# Designing a minibinder for a bacterial DUF5069 domain-containing protein

Target sequence: MSEQPLGPTGAICRDLPSPYQPDLTFGLMHLPRFLAKIRKHLRGELPKSYQKNFCRGFDRFLCMHLGVDPQDVVAAVKAHDPDETALFTRLQELFPENVEAAQWNREVTHKGQTEAGREFLAEALTEMGTPERVRDIVCVCDLIDFDEGRIPGYDPVRAAELQGQRQFQSRTPQHQQASRQNQQQQQQ

Starting binder, 89 residues: MSLREEVEEQADRHLEQLDEMAESDDEGVREARETIASLRENLTDSPASIKELMEAIRAFRSSGQYQKYKLRQDAKEDGGSGRRRFRYR

Co-folded model of the target and the binder:
């Protein structure tokens, strides 16, 4: 077991595409990241800190936008990796003729921008030891990029040290109620 | 498993989910349930019959009602055990 302390978000993949990155065939943001996560999953290389959300969150939202089952995308990658041409030929068969990429790209960049979403971001950034970053980490896509280091300023080792000092304060019943309510709204 | 059998299983699963959602009294939920149930009941081996059910399933999977249902299921499964810090990855 590595002796290096993990941050409050657990082990971090630093070699995944940004959720902002669209694929070259459909123009769908997040699709390159979803496919990369599938490859890591199939190779046993996806950390546990990513496994609970695998085929959930943005993976699921993209698939709901397309009207597909995330497991059919997993199966396509399993069948064709590493042949990118064959994979994208299969994805063209799975996906609707019009993927409405502009609509999806607008929607995914707005995740986290409701009042409840901003509260979720503020809580996440406080847990990461950077509560002041609410001024420039303004959506979930930004939070992912910040978490994974494409946006600089997150120090997981330092955040873990600070978490030990503040964990008692954040567990008060009043604070827990507010956090649970914000989480439920953000998950919409 | 044949394509027809796969589509039947998908329809049956979503009809169960739609039954769970029916207490919301949402017109979109009722319409999706009626459409999928009718197509499932009348499903044949013809490619057109199978495609029509697949398209109804696709429309449901794209709906806002389905999105909300899946988010509620996630919340139940997560139980508040610190897993919220992984929800965006």

The starting binder's helices lay against target R56, R60, M64 and G67 to D69, while its C-terminal tail reached toward target T9, S49, F120 and D147. All structures and binding changes described here came from computation, not experiment.

Each variant was built from the best design so far, called the parent sequence. Its edits were carried forward only if predicted binding improved.

## 1. R58->N, R61->S, Y66->F and R89->L

Binder R58 and R61 touched target G67, and binder Y66 lay against target M64. Binder R89 made several hydrogen bonds and a salt bridge to target D147.

Computationally, this variant bound less well than the parent sequence. No reliable pose emerged. Leucine cannot reproduce arginine's polar bonds, but any of the four edits could have contributed.

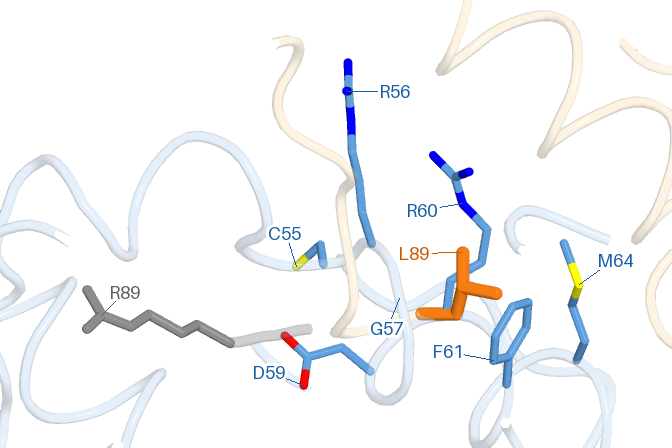
R89->L overlaid on the parent pose near target R56, R60 and M64, with the old side chain gray, the new one orange and target residues blue. The close-ups each come from a single predicted structure, whose polar contacts are dashed; only those that persist from model to model count as bonds in the text.

## 2. L3->K and L71->F

Neither binder leucine, in helices 1 and 4 respectively, had a steady target contact.

In this variant, predicted binding was far stronger, and it became the parent sequence. Binder K3 still made no steady contact and binder F71 only grazed target R60, so the contacts did not explain the gain.

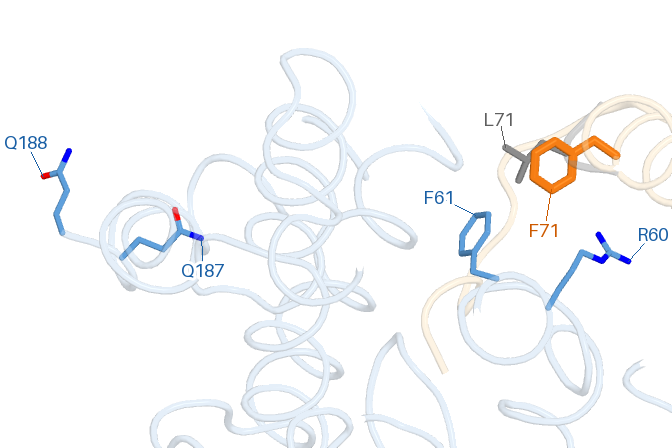
L71->F beside target R60 and F61.

## 3. F86->E

Binder F86, in the tail, rested on target T9 and S49.

Once this edit was made, the modelled interaction was essentially preserved. Glutamate only brushed target S49, K52 and N53, but neighboring tail residues gained contacts that may have compensated.

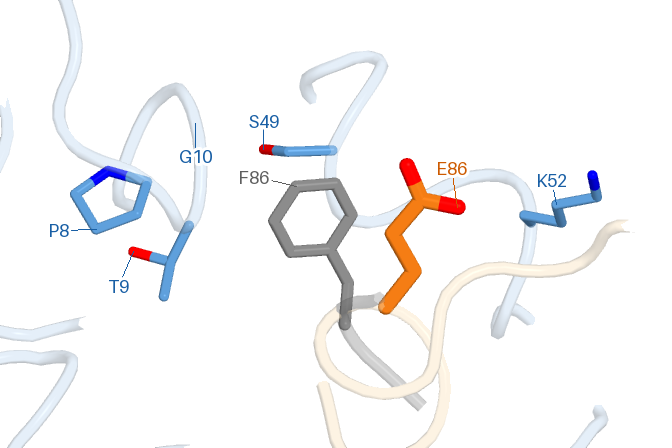
F86->E near target T9, S49 and K52.

## 4. F71->Y

Binder F71 made glancing contact with target R60.

The edit yielded a binder predicted to grip about as firmly as the parent sequence. Tyrosine made the same light contact, suggesting that its hydroxyl added little.

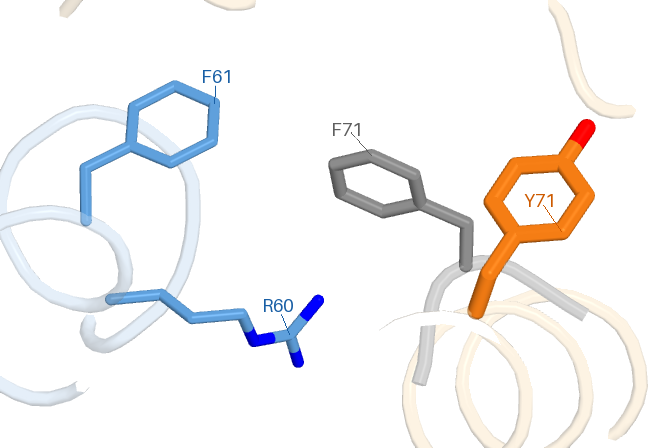
F71->Y next to target R60 and F61.

## 5. K70->Q and Y88->W

Binder K70 lay against target M64 and the like-charged R60. Binder Y88 sat among target F120, L143, I144 and D147.

The computed consequence for complex formation was negligible. Glutamine removed the charge clash but lost target M64, while tryptophan added target A124 and a hydrogen bond to target D147. The effects may have been small or may have cancelled.

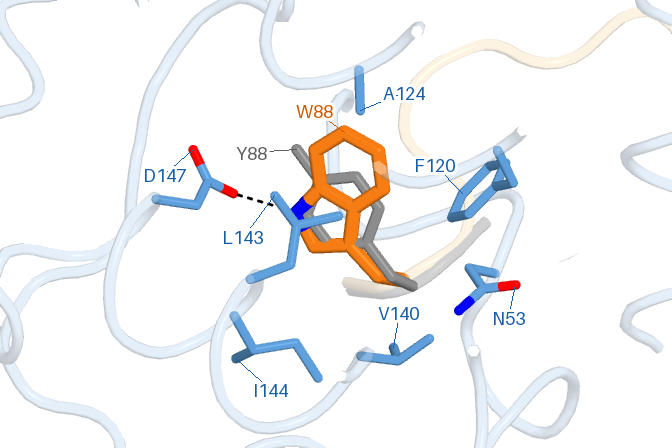
Y88->W among target F120, A124, L143, I144 and D147.

## 6. R13->L

Binder R13, in helix 1, formed a salt bridge with target D69.

This variant was predicted to be far looser than the parent sequence, and it had no dependable pose. The single edit suggested that a positive or polar side chain was needed beside this acidic part of the target.

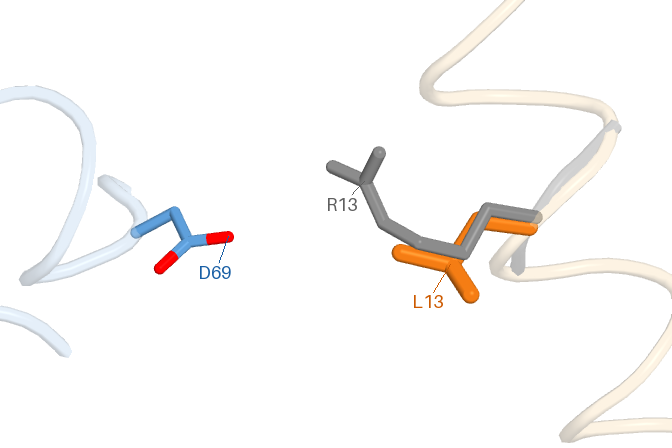
R13->L overlaid on the parent pose beside target D69.

## 7. E6->Y, K51->L, R84->F and R89->Q

Binder E6 and K51 grazed target R90 and E97, respectively. Binder R84 sat near the like-charged target R56, and binder R89 held its polar network.

Computationally, the variant bound much less well, and its placement was uncertain. Glutamine cannot form a salt bridge with target D147, a plausible but unisolated cause.

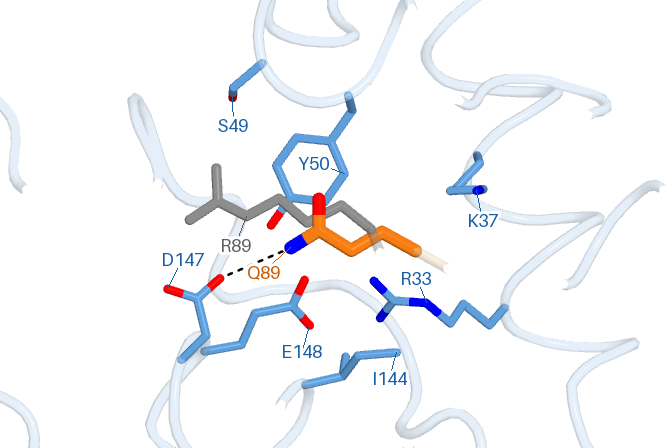
R89->Q with target R33, K37, S49, Y50 and D147.

## 8. E77->Q and R83->N

Binder E77 formed a salt bridge with target R56, while binder R83 had no steady partner.

Predicted binding was about as strong as in the parent sequence. Binder Q77 hydrogen-bonded to target R56, perhaps an adequate substitute, and binder N83 just reached target K52.

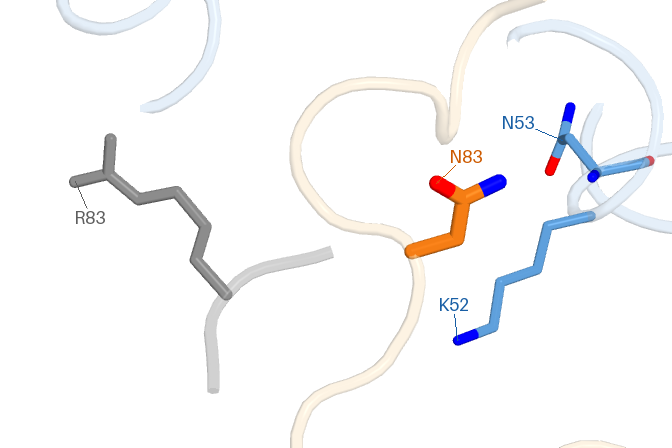
R83->N near target K52 and N53, with the old binder overlaid on the new pose.

## 9. R61->N, F71->Y, D74->F and Y88->W

Binder R61 touched target G67 and V68, and binder F71 grazed target R60. Binder D74 formed salt bridges with target R56 and R60, while binder Y88 occupied the hydrophobic patch around target L143.

With these edits, the modelled interaction was strengthened, giving a new parent sequence. The pose shifted. Binder Y71 and F74 both packed against target M64, binder W88 hydrogen-bonded to target D147, and binder N61 made only light contacts. Helix 1 lost its salt bridge to target D69 but gained bonds to target H80 and E93.

Covering the nonpolar methionine with aromatic rings may have helped, although no edit could be credited alone.

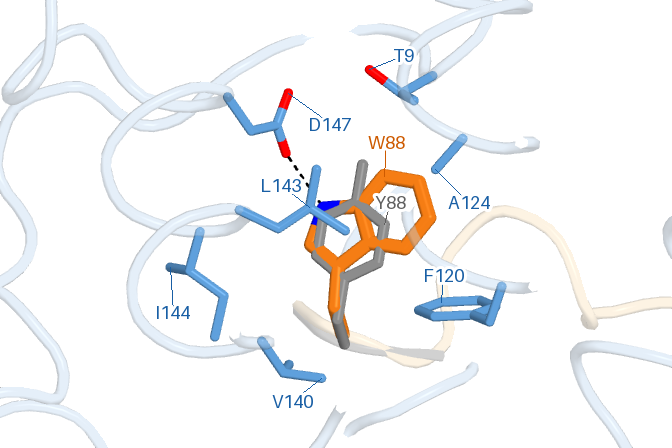
Y88->W with target T9, F120, L143, I144 and D147.

## 10. Q67->L and E77->R

Binder Q67 rested on target M64. Binder E77 formed a salt bridge with target R60 and a backbone hydrogen bond to target R56.

These edits yielded a binder predicted to grip less firmly. Binder R77 now lay against target R56, and binder positions 67, 70 and 71 largely withdrew from target M64. Charge repulsion and lost packing were both plausible causes.

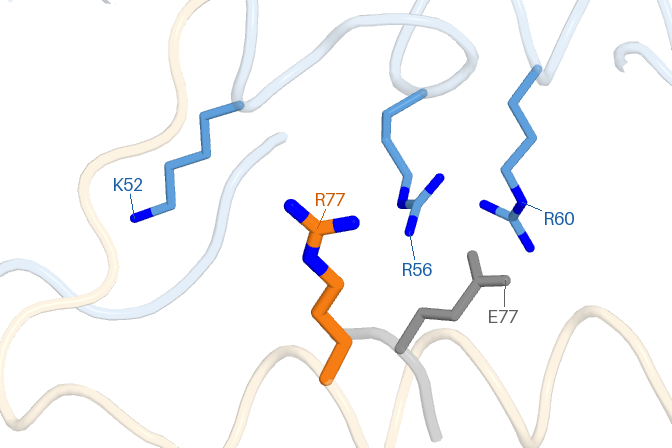
E77->R near target K52, R56 and R60.

## 11. M54->A and K70->R

Binder M54, in helix 3, lay against target E93. Binder K70 touched target M64 and formed a salt bridge with target D69.

The computed consequence was a large loss of binding. Alanine made no steady contact, and arginine kept the salt bridge but left target M64. Hydrogen bonds from binder H14 and Y66 also vanished, suggesting a wider disturbance.

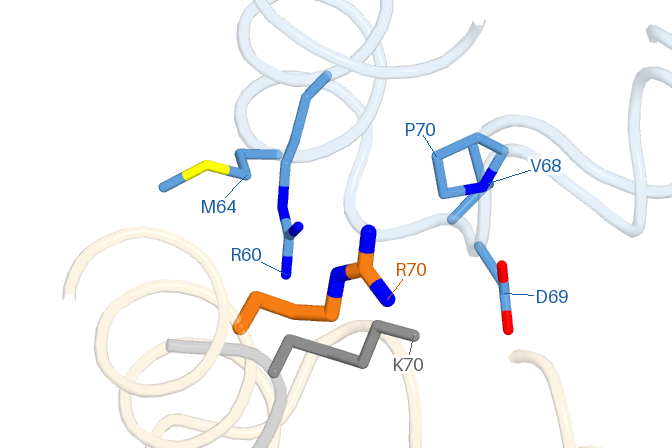
K70->R near target M64, V68 and D69.

## 12. R58->G, R84->H, R85->Q and R89->I

Binder R58 skimmed target L94 to P96, and the backbone of binder R84 bonded to target Q183. Binder R85 and R89 formed salt bridges with target E127 and D147, respectively.

This variant was predicted to be much looser, and no convincing pose was found. Losing both bridges may have released the tail, while glycine may have destabilized helix 3.

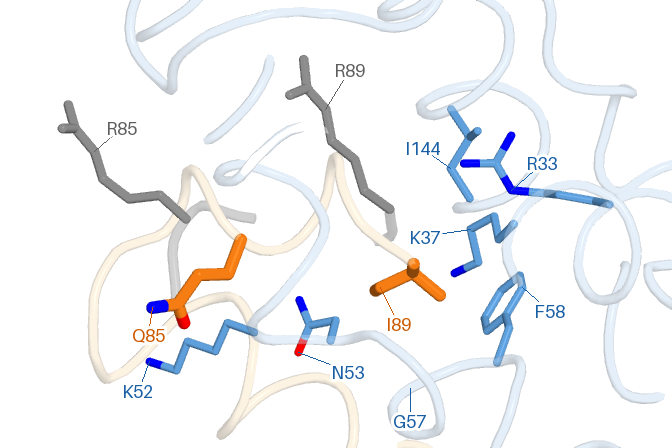
R89->I and R85->Q with target R33, K37, K52 and N53.

## 13. F74->Q

Binder F74 packed against target R60 and M64.

Computationally, this variant bound less well than the parent sequence. Glutamine kept target R60 but lost M64, probably giving up useful nonpolar contact without enough in return.

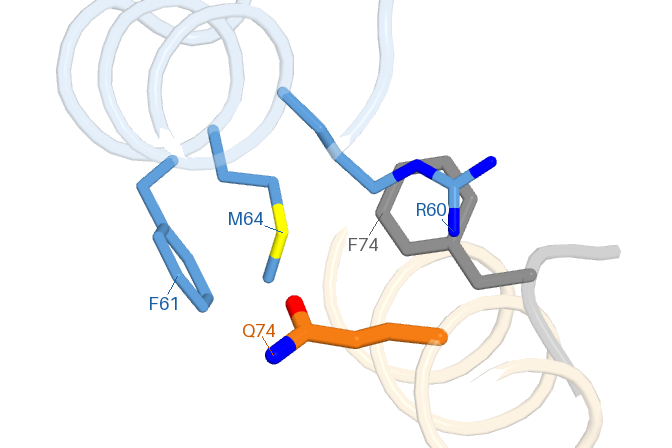
F74->Q beside target R60, F61 and M64.

## 14. N61->R

Binder N61, in helix 3, lightly touched target G67 and D72.

With arginine restored, predicted binding was far weaker and the pose was unresolved. Earlier parents had carried this arginine, so the shifted arrangement may have left too little room for it.

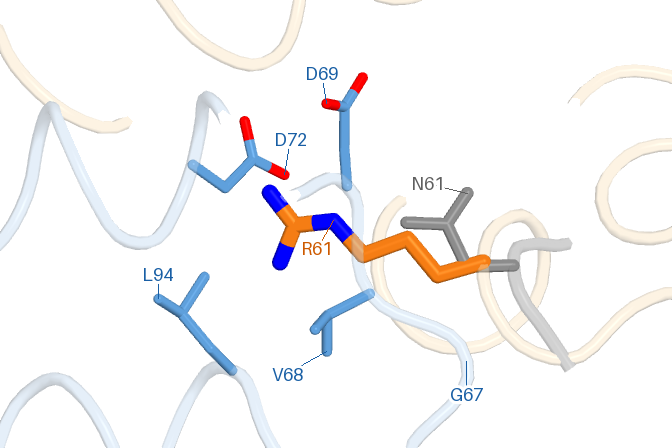
N61->R overlaid on the parent pose near target G67, D69 and D72.

## 15. F74->E and R83->D

Binder F74 covered target R60 and M64, while binder R83 brushed target K52 and Q183.

After these edits, the modelled interaction was roughly unchanged. Binder D83 only grazed target K52. Binder E74 lost target M64 but formed a salt bridge with target R60. That bridge may have supplied the compensation glutamine lacked, though the second edit blurred the comparison.

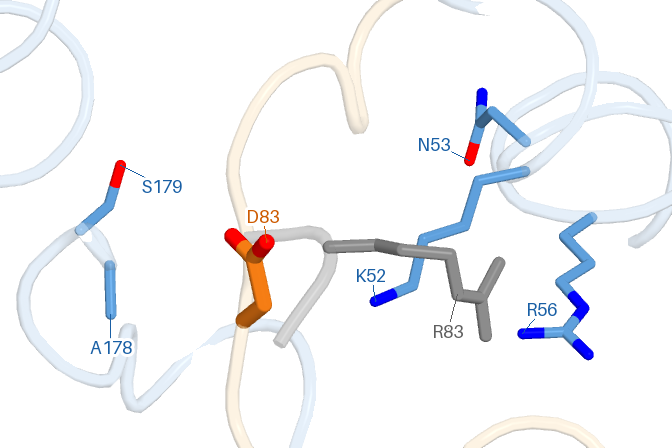
R83->D near target K52, N53 and R56.

## 16. M54->R, Y66->H, E77->D and D78->Q

Binder M54 touched target E93, and binder Y66 hydrogen-bonded to the backbone of target D69. Binder E77 and D78 engaged target R56 and R60.

The resulting binder was predicted to grip far less firmly. Binder R54 paired with target E93 but approached the like-charged target R90, and binder H66 lost the hydrogen bond. Binder D77 formed a salt bridge with target R56, while binder Q78 had no steady contact. The losses probably outweighed the new bridges.

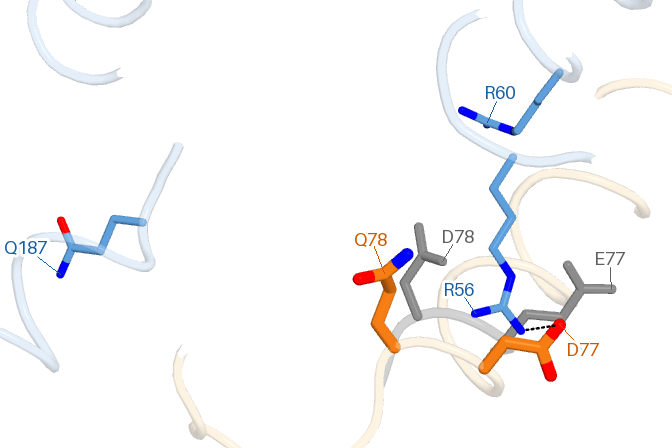
E77->D and D78->Q near target R56 and R60.

## 17. K70->Q

Binder K70 lay against target M64 and formed a salt bridge with target D69.

The computed consequence was a gain in binding, and this variant became the parent sequence. Glutamine kept the contact with target M64 and hydrogen-bonded to the backbone of target C63 and V68, as its amide is well suited to do. Those bonds were absent in variant 5, so the benefit probably depended on the shifted pose.

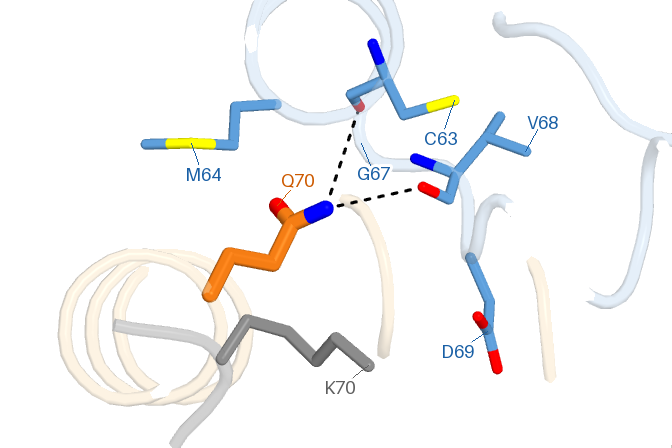
K70->Q with target C63, M64, V68 and D69.

## 18. E6->I and R85->L

Binder E6 hydrogen-bonded to target H80 and formed a salt bridge with target R90. Binder R85 paired with target E127.

This variant was predicted to be far looser, with no trustworthy pose. Nonpolar side chains could replace neither salt bridge, and either loss may have been responsible.

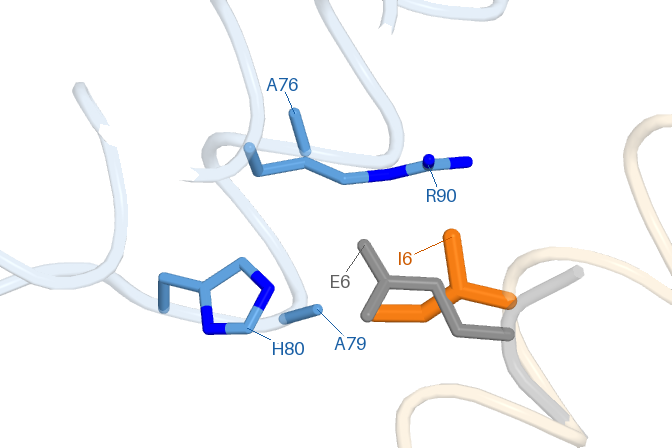
E6->I overlaid on the parent pose near target H80 and R90.

## The best design and what this target wants

Variant 17 was best overall, with a confidently modelled interface and far stronger predicted binding than the start. It carried L3->K, R61->N, K70->Q, L71->Y, D74->F and Y88->W.

Final sequence: MSKREEVEEQADRHLEQLDEMAESDDEGVREARETIASLRENLTDSPASIKELMEAIRAFNSSGQYQKYQYRQFAKEDGGSGRRRFRWR

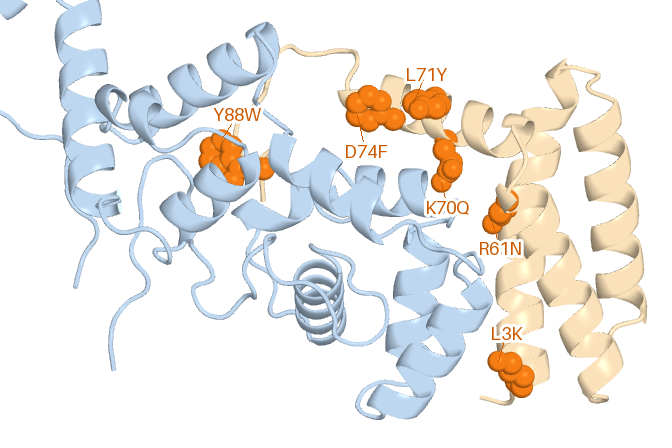
The final complex, with the target pale blue, the binder pale orange and side chains that differ from the start as orange spheres.

In helix 4, the predictions favored aromatic binder residues at 71 and 74 over target M64, and glutamine at 70 to bond with the nearby target backbone. Glutamate at 74 appeared tolerable, whereas glutamine did not. An acid at binder 77 suited target R56 and R60.

In helix 1, the favored design matched charges, pairing binder K3, E6 and R13 with target E93, R90 and D72, respectively. Its tail placed a large aromatic at 88 against target F120, L143 and I144, and arginines at 85 and 89 against target E127 and D147.

The predictions argued against leucine at binder 13 and, in the final pose, arginine at 61. Replacing binder E6, M54, R85 or R89, or putting a positive charge at 77, also accompanied predicted losses, but only alongside other edits, so those cautions were less certain.